The target is a putative pterin-4-alpha-carbinolamine dehydratase from the Patescibacteria group.

Target sequence: MKIHLTDKKCVACEGGIPPLTPDEIAVFQPQVSEWIVSKDGLSISRELTFKDFKEAVSFLNEVANVAEEEGHHPDINLHAFRKVSITLSTHAISGLSENDFIVAAKIDQLV

Starting nanobody, numbered sequentially along the chain: EVKLVESGGGLVQPGGSLRLSCAASGSGKILYVMGWYRQTPGKQRDLVADIDRDGTTKYGDSVKGRFTISRDNTKNTVYLQMNSLKPEDTAVYYCYGESFASEPYWGQGTQVTVSS

Predicted complex (target, then binder):
């Protein structure tokens, strides 16, 4: 049975546990294949281009709804008026957690 | 997959009113633009009205002042209130949606007939 990231909910991630290993990341990455794992393996990111500035801002408001619902928030960059970069990581463990992939998968549902 | 389901069409006398509804259902994808086009036989589909997720509206010239579009984002539903209907409003009305990825979605259409 395949477990979908979008069916999961983020849980609080206290420090003191290690970040996901490359093998663990490989389990989740097929479900969020548009997201790029950083060279150091500590974050994932996605670049999006929208029709115009208003659409990009409207999209980011929907990303905010996802982030608030999950209690896990990305870094967001809006530049060139319609280009958005979204980066996810888990500060408490200085790397990637399952929460990063859950939020990424839920953001993908918006596009 | 997103599916658009229209309701509220029918037969009405000139000067009457109808309210169309269209609900988007599916895998949680959010439509940025929702709206209505209409088509009479032998003609292309014409914009009636659309509304984006922030509430900004656009109307075709022939319906401005008579039709009002609105949207309930929590129900993924768009509404078209059609007042002061005229025989020339007779058409198949299609629900239309566009995702944040600019992917278009069309409903099956509902007939509106304005006749004595």
């Amino acid at each position: 049975m395949k477990i979908h990231l979008t069916d999961k909910k983020c849980v609080a991630c206290e420090g003191g546990i290690p970040p996901l290993t490359p093998d663990e990341i490989a389990v989740f990455q097929p479900q969020v294949s548009e997201w790029i794992v950083s060279k150091d393996g500590l974050s994932i990111s996605r670049e999006l281009t929208f029709k115009d500035f208003k659409e990009a801002v409207s999209f980011l408001n929907e990303v905010a709804n996802v982030a608030e619902e999950e209690g896990h928030h990305p870094d967001i960059n809006l530049h060139a008026f319609r280009k958005v970069s979204i980066t996810l990581s888990t500060h408490a463990i200085s790397g990637l957690s399952e929460n990063d992939f859950i939020v990424a998968a839920k953001i993908d549902q918006l596009v | 997959e997103v599916k658009l389901v229209e309701s509220g069409g029918g037969l009405v006398q000139p000067g009457g009113s109808l309210r169309l509804s269209c609900a988007a259902s599916g895998s949680g994808k959010i439509l940025y633009v929702m709206g209505w086009y209409r088509q009479t036989p032998g003609k292309q589909r014409d914009l009636v009205a659309d509304i984006d997720r922030d509430g900004t509206t656009k109307y075709g010239d022939s319906v401005k002042g008579r039709f009002t579009i609105s949207r309930d984002n929590t129900k993924n539903t768009v509404y078209l209130q059609m007042n002061s209907l005229k025989p020339e409003d007779t058409a198949v009305y299609y629900c239309y949606g566009e995702s944040f990825a600019s992917e278009p979605y069309w409903g099956q259409g509902t007939q509106v007939t304005v006749s004595s």

Every structure and binding effect described here is a computational prediction, not a measurement.

The first mutant combines G28F, K29W and Y32P in CDR1 with F100Q in CDR3. In the parent, G28 grazes target Q109, K29 hydrogen-bonds to the backbone of target V111, Y32 rests against target E55 and S58, and F100 lies across target S58, F59, E62 and L110. Together, the replacements are predicted to hinder binding severely. No reliable pose emerges, though losing two aromatic contacts is a plausible cause.

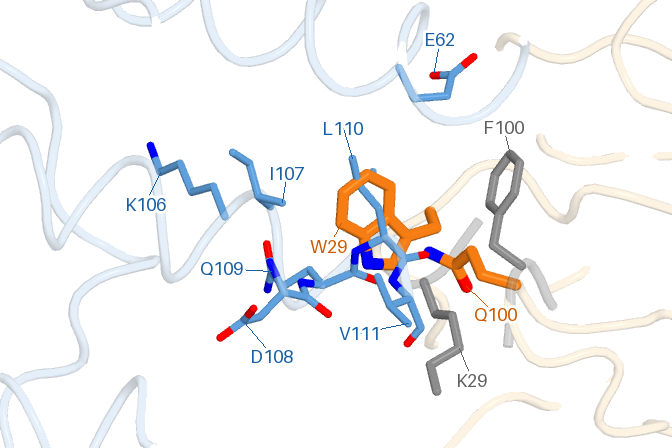
F100Q and K29W overlaid on the parent's pose near target E62 and Q109 to V111, with old side chains gray, new ones orange and target residues blue. In every panel, a dashed line is a polar contact in that particular model; the text goes by what most predictions agree on, which may be fewer bonds.

Next come D52L, T56I and K58N in CDR2, along with F100H. D52 forms a salt bridge with target K54, T56 hydrogen-bonds to that same lysine, and the binder's K58 has no stable partner. This mutant falls far short of the parent in predicted binding, and its placement is uncertain. Removing polar partners of K54 while making position 100 more polar may be too much at once.

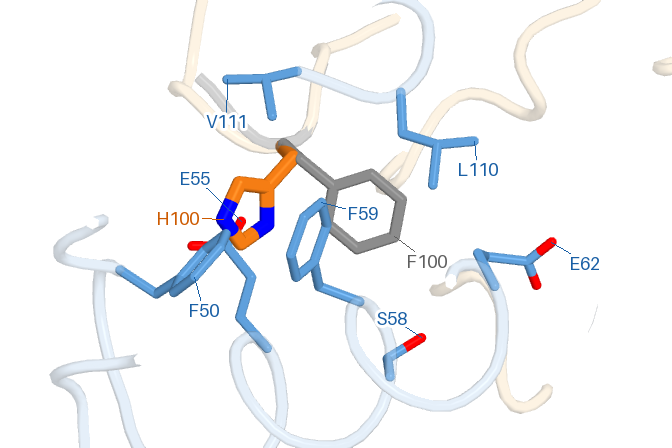
F100H overlaid on the parent's pose, near target F50, F59 and L110.

I30L and T56D alter the isoleucine that sits against target L110 and the threonine bonded to target K54. Predicted binding comes out much worse, with no dependable pose. The contacts don't explain why: leucine stays hydrophobic, and aspartate might be expected to suit a lysine.

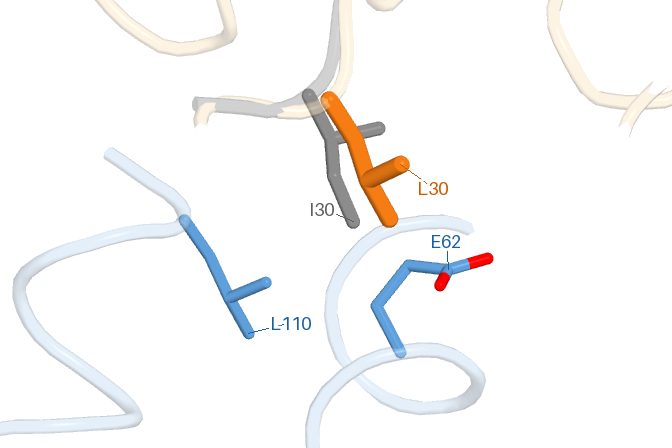
I30L overlaid on the parent's pose, with target E62 and L110.

Y32D and F100Y change both aromatic rings that lie against the target helix carrying E55 and S58. The pair greatly weakens modelled binding. No pose can be trusted, but an aspartate at 32 would trade a broad ring for a negative charge near target E55, which may repel it.

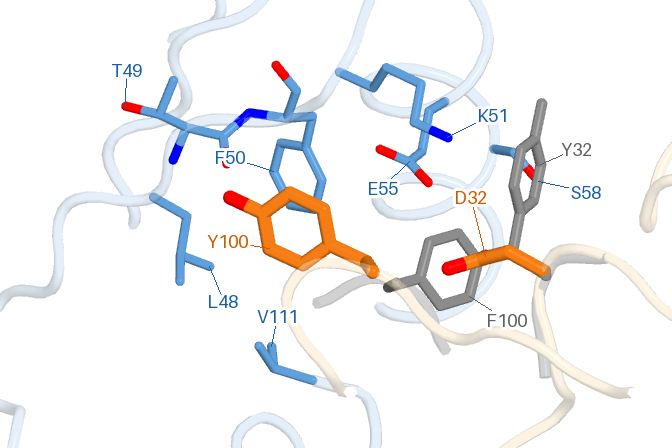
F100Y and Y32D overlaid on the parent's pose, near target F50, E55 and S58.

G28T adds a side chain to the glycine that brushes target Q109, while F100W enlarges the ring beside target F59 and L110. The mutant is predicted to perform far worse than the parent and has no convincing pose. Tryptophan may be too bulky, or threonine may restrict the loop.

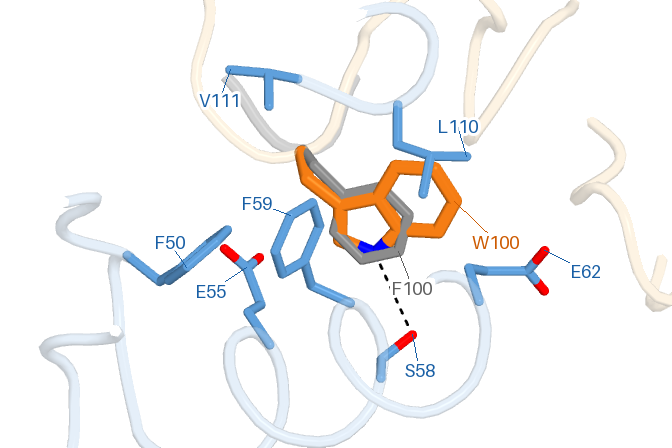
F100W among target F50, F59, E62 and L110.

D54S and E98D shorten two acidic side chains. The binder's D54 hydrogen-bonds to target S58, and E98 forms a salt bridge with target K51. These replacements are expected to leave the nanobody much less able to bind. Its position is unresolved, so it is only a guess that the shorter groups no longer reach their partners.

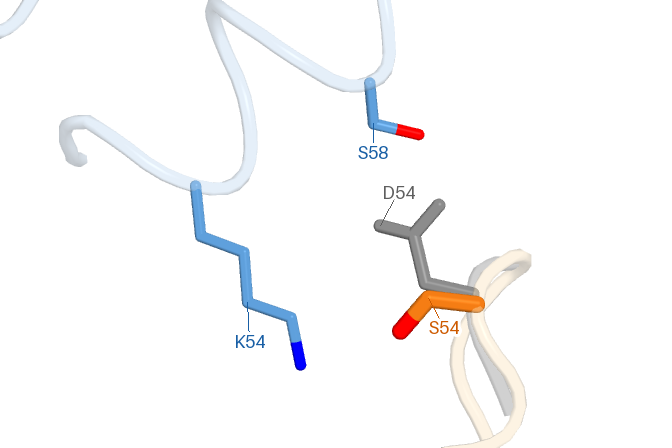
D54S overlaid on the parent's pose, with target K54 and S58.

Y32W, R53I, D54T and S99T span all three loops. Y32, R53 and D54 meet the target helix, where R53 lies against E62 and forms a salt bridge with it, while S99 just reaches target E55. In the prediction, the set hinders binding badly and yields no reliable pose. Isoleucine cannot replace arginine's charge pairing, which is one possible cost among several.

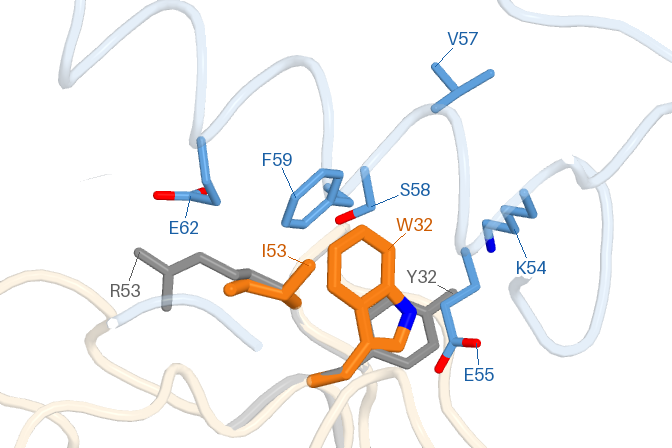
Y32W and R53I overlaid on the parent's pose, along target E55, S58 and E62.

S27R and E98R put arginines into CDR1 and CDR3. S27 hydrogen-bonds to target Q109 through its backbone, and E98 pairs with target K51. This mutant far outperforms the parent in predicted binding and becomes the new parent.

R27 forms a salt bridge with target D7, and R98 forms one with target E55. Nearby, the binder's A101 gives up its contact with target V111 and gains a backbone hydrogen bond to E55. Position 98 lies within reach of both charges on the target, and pairing with the acid may seat CDR3 better, although either arginine could be responsible for the gain.

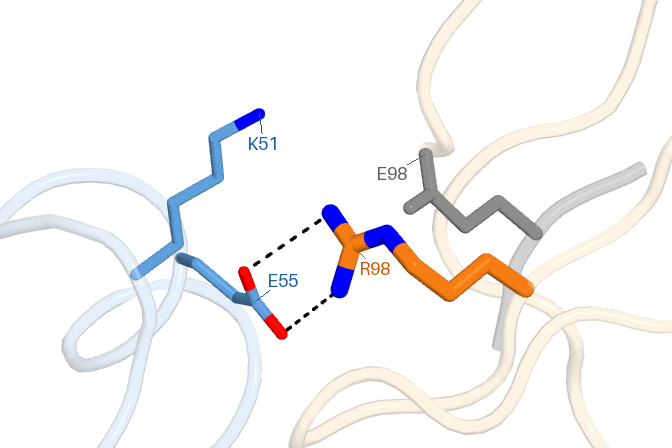
E98R with target K51 and E55.

D52L and R98Y each replace a salt-bridging residue, the first paired with target K54 and the second with target E55. Predicted binding is worse than the parent's. L52 only grazes K54, and Y98 only grazes K51 and E55. The binder's S99 picks up a hydrogen bond to the backbone of target V111, apparently too little to offset the lost charge pairing.

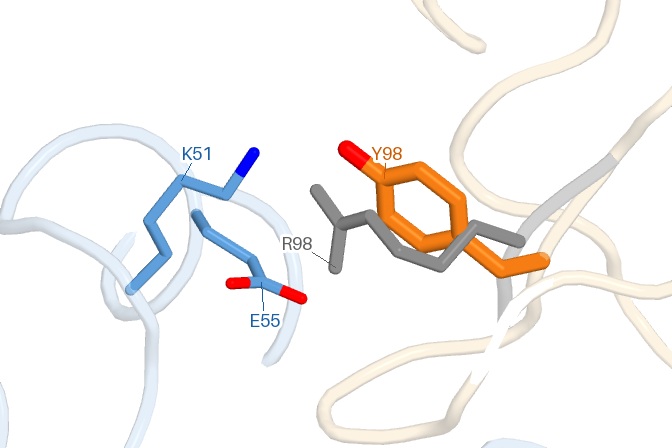
R98Y with target K51 and E55.

The next mutant carries G28N, K29H, D52Q and F100I. G28 and K29 face the target's C-terminal end, and D52 pairs with target K54. In this parent, F100 spreads across target F50, E55, S58, F59, E62 and L110, with a backbone-to-backbone hydrogen bond to L110. The combination sharply weakens predicted binding and leaves the pose uncertain. Branched isoleucine is probably a poor stand-in for a flat ring, though the other replacements may contribute.

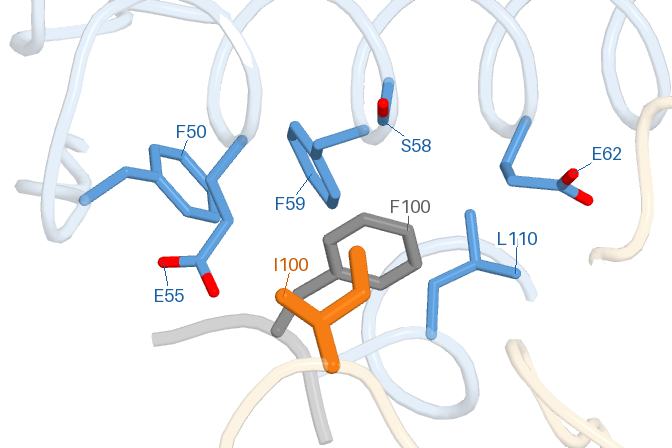
F100I among target F50, F59, E62 and L110.

D52L now comes with S99G. D52 has its salt bridge to target K54, while S99 lightly touches target E55, L110 and V111. The mutant is predicted to perform better than the parent, and both replacements carry forward.

L52 and G99 make only slight contacts, and the gains appear in CDR1. R27 settles against target H4 and bonds to target Q109 through its backbone, while I30 forms a backbone-to-backbone hydrogen bond with Q109. Glycine's small size and flexibility may let the loops sit closer. The D52 salt bridge seems dispensable, which points to R98Y as the likelier problem in the earlier D52L pairing.

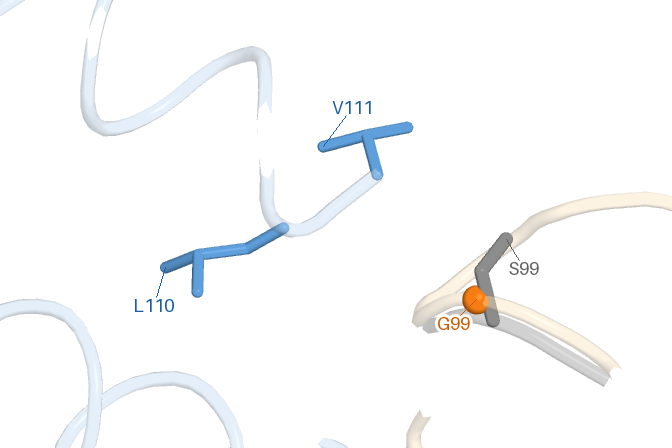
S99G with target L110 and V111.

R27S, K29R, R53M and F100L all change established contacts: R27 with target H4, D7 and Q109, K29 with the backbone of target V111, R53 with target E62, and F100 with the patch around target F59. The nanobody is expected to be far less able to bind, and no trustworthy pose appears. Losing the arginines' salt bridges along with the central ring could easily account for that.

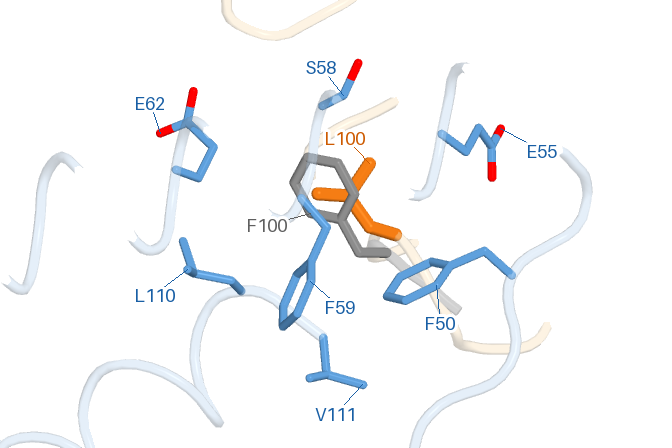
F100L among target F50, F59, E62 and L110.

R27S and F100H are next combined with L52A and G99A. Beyond the extensive contacts of R27 and F100, L52 skims target K54, and G99 skims target E55, L110 and V111. The replacements greatly hinder modelled binding.

The pose shifts, and S27 and A52 have no lasting contacts. H100 hydrogen-bonds to target E55 and the V111 backbone but leaves S58, E62 and L110. Although R53 now reaches target L110, K29 and I30 lose their hold on the target's C-terminal end. The methyl added at 99 or the altered ring at 100 may push the loops out of register.

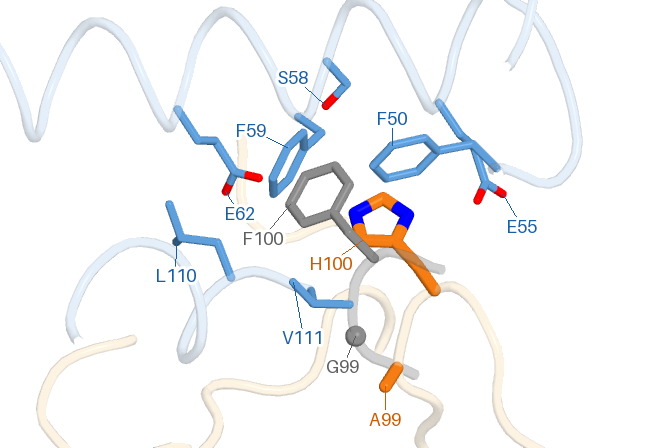
F100H and G99A near target F50, E55, F59 and V111.

Y32F removes a hydroxyl from the ring against target E55 and S58, and T56I changes a residue that now barely reaches target K54. With them come G99Y and F100Y, at the glycine and phenylalanine next to target L110. This mutant underperforms the parent by a wide predicted margin.

Again the binder moves. Y100 slides to target L48, T49, F50 and V111, leaving F59 and L110, while F32 meets target F50 and E55. CDR2 gains some contacts, but R27 loses target H4 and Q109, and K29 loses target V111. A large side chain at 99 may not fit the parent's arrangement.

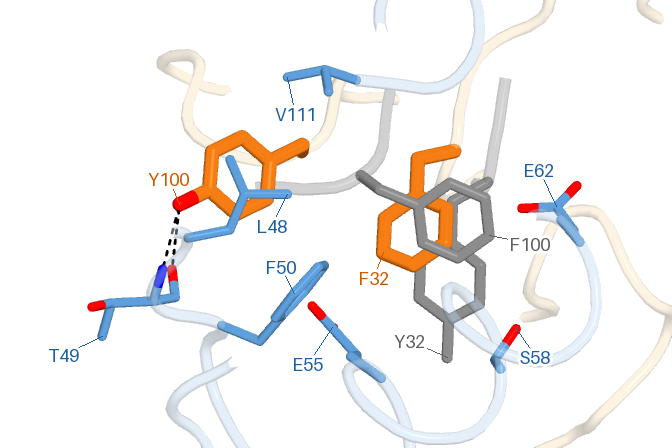
F100Y and Y32F near target L48, T49, F50 and E55.

G28K, I30T and L31F rework CDR1, alongside P104G in CDR3. G28 grazes target Q109, and I30 both bonds to the Q109 backbone and rests on target L110. Neither L31 nor P104 has a steady target contact. Predicted binding comes out better, making this the new parent.

K28 lies against target Q109, and T30 keeps the contacts that isoleucine made. The binder's S102 gains contact with target V111, while R27 loses its bond to Q109. A closer fit around the target's C-terminal end may explain the gain, though F31 and G104, still without steady contacts, could help by reshaping the loops.

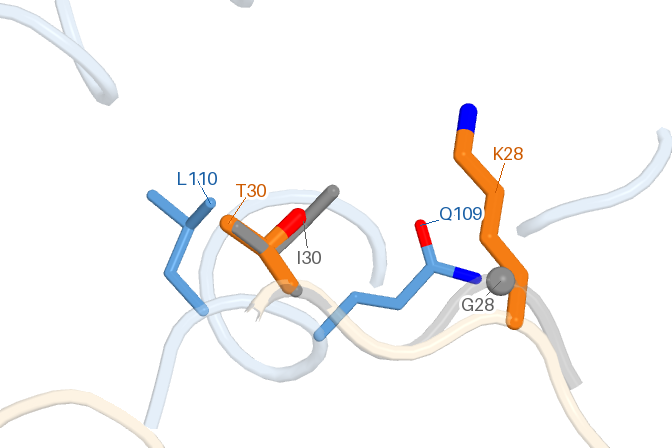
I30T and G28K with target Q109 and L110.

T30I restores isoleucine at the position holding target Q109 and L110, and G99L adds bulk where glycine skims target L110 and V111. The pair greatly weakens predicted binding. L99 does press against both residues, but I30 loses its contacts, and K29 and S102 let go of V111. Since isoleucine sat well here in earlier parents, leucine crowding out CDR1 is the likelier cause.

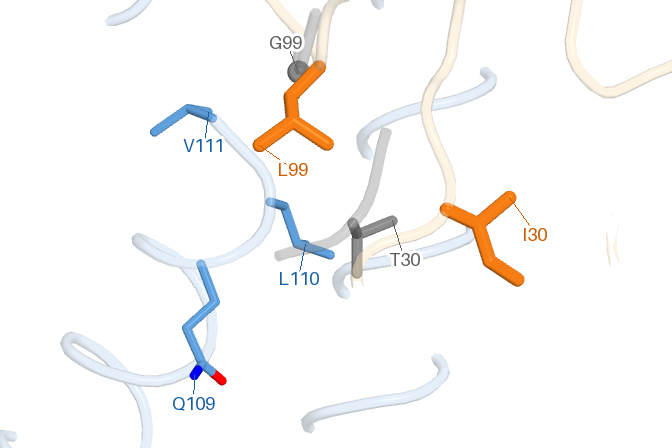
G99L and T30I with target Q109, L110 and V111.

K29N replaces the lysine bonded to the backbone of target V111, and G99N puts a polar side chain on the glycine beside that same target residue. The mutant is predicted to perform far worse than the parent. N99 lies against V111, N29 only brushes target Q109 and L110, and T30 loses both of those partners, though R27 gains a bond to the Q109 backbone. Asparagine may be too short at 29, too large at 99, or both.

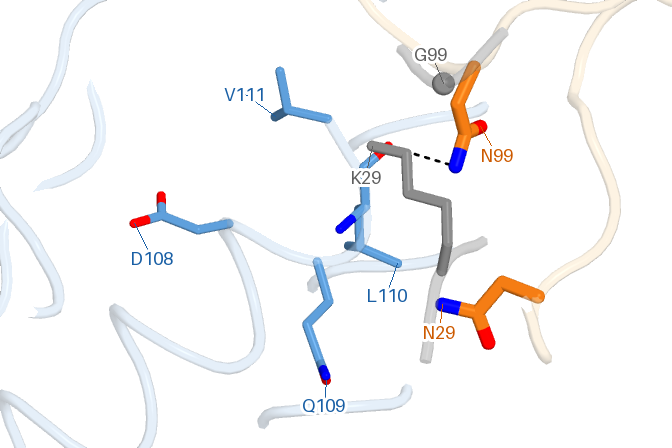
G99N and K29N near target Q109, L110 and V111.

D54S and F100Y are now paired. In this parent, the binder's D54 forms a salt bridge with target K54, and F100 fills its usual patch. The mutant is expected to be about as able to bind as the parent, which stays in place.

S54 has no stable contact, while Y100 keeps all of phenylalanine's contacts and adds a hydrogen bond to target S58. The changes may each be minor, or they may cancel. Tyrosine evidently can fit here, suggesting that the earlier F100Y mutants suffered from their other replacements or their different parents.

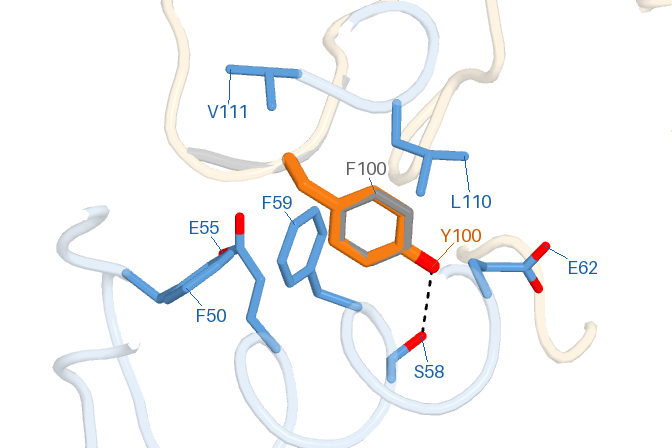
F100Y among target F50, S58, F59 and L110.

T30I and F100H change the two residues that rest on target L110. For this nanobody, they are predicted to hinder binding. I30 keeps threonine's contacts. H100 hydrogen-bonds to target S58 and the L110 backbone, but no longer packs against E55, E62 or L110. The smaller, more polar ring probably covers the patch less well, though T30I may share the cost.

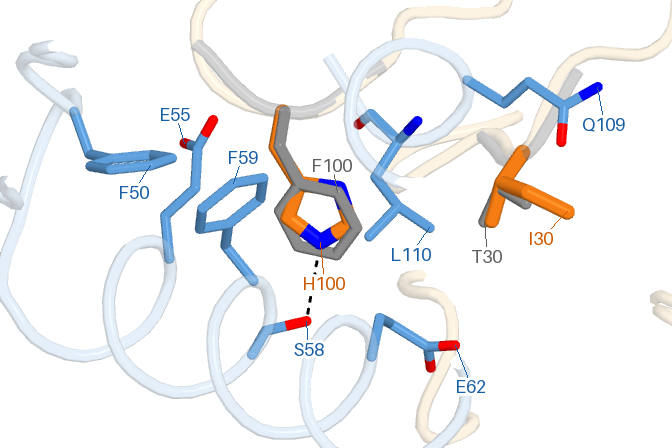
F100H and T30I near target S58, F59, Q109 and L110.

The best design overall therefore carries S27R, G28K, I30T, L31F, D52L, E98R, S99G and P104G. It is predicted to bind far better than the starting nanobody, with a confidently modelled interface.

Final sequence: EVKLVESGGGLVQPGGSLRLSCAASGRKKTFYVMGWYRQTPGKQRDLVADILRDGTTKYGDSVKGRFTISRDNTKNTVYLQMNSLKPEDTAVYYCYGRGFASEGYWGQGTQVTVSS

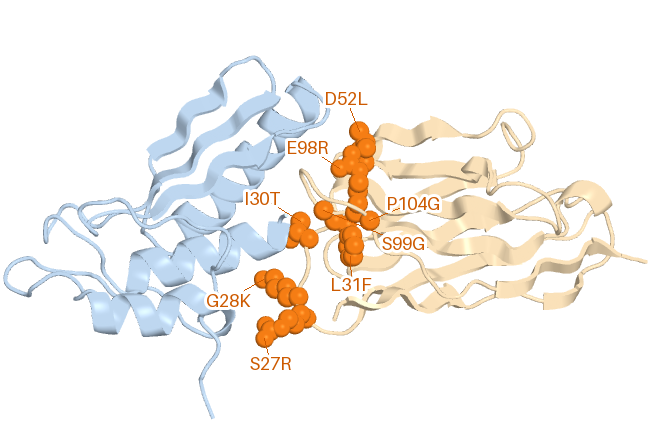
The final complex, with the target pale blue, the binder pale orange and side chains that differ from the start as orange spheres.

For this target, the predictions favor a binder that covers the helix face from K54 to E62 while holding the C-terminal Q109, L110 and V111. At the center, binder position 100 suits a six-membered aromatic ring against target F50, F59 and L110: phenylalanine, or possibly tyrosine. Next to it, glycine at 99 seems to leave room for the loops to fit. Every mutant that replaces this glycine fares far worse, though each has other replacements too.

Along the helix, the favored design pairs R98 with target E55 and R53 with target E62, and keeps Y32 against E55 and S58. Acidic partners for target K54 look less important. At the C-terminal end, it uses K28 against Q109, K29 to reach the V111 backbone, and T30 to bond with the Q109 backbone and rest on L110, with S102 against V111. R27 arrives with the largest gain, but its salt bridge to target D7 is not among the final design's main contacts.

The predictions argue against bulk at 99, nonaromatic or histidine side chains at 100, and giving up the arginines that face the helix. Above all, they disfavor gaining a local contact at the price of CDR1's hold on the end of the target chain.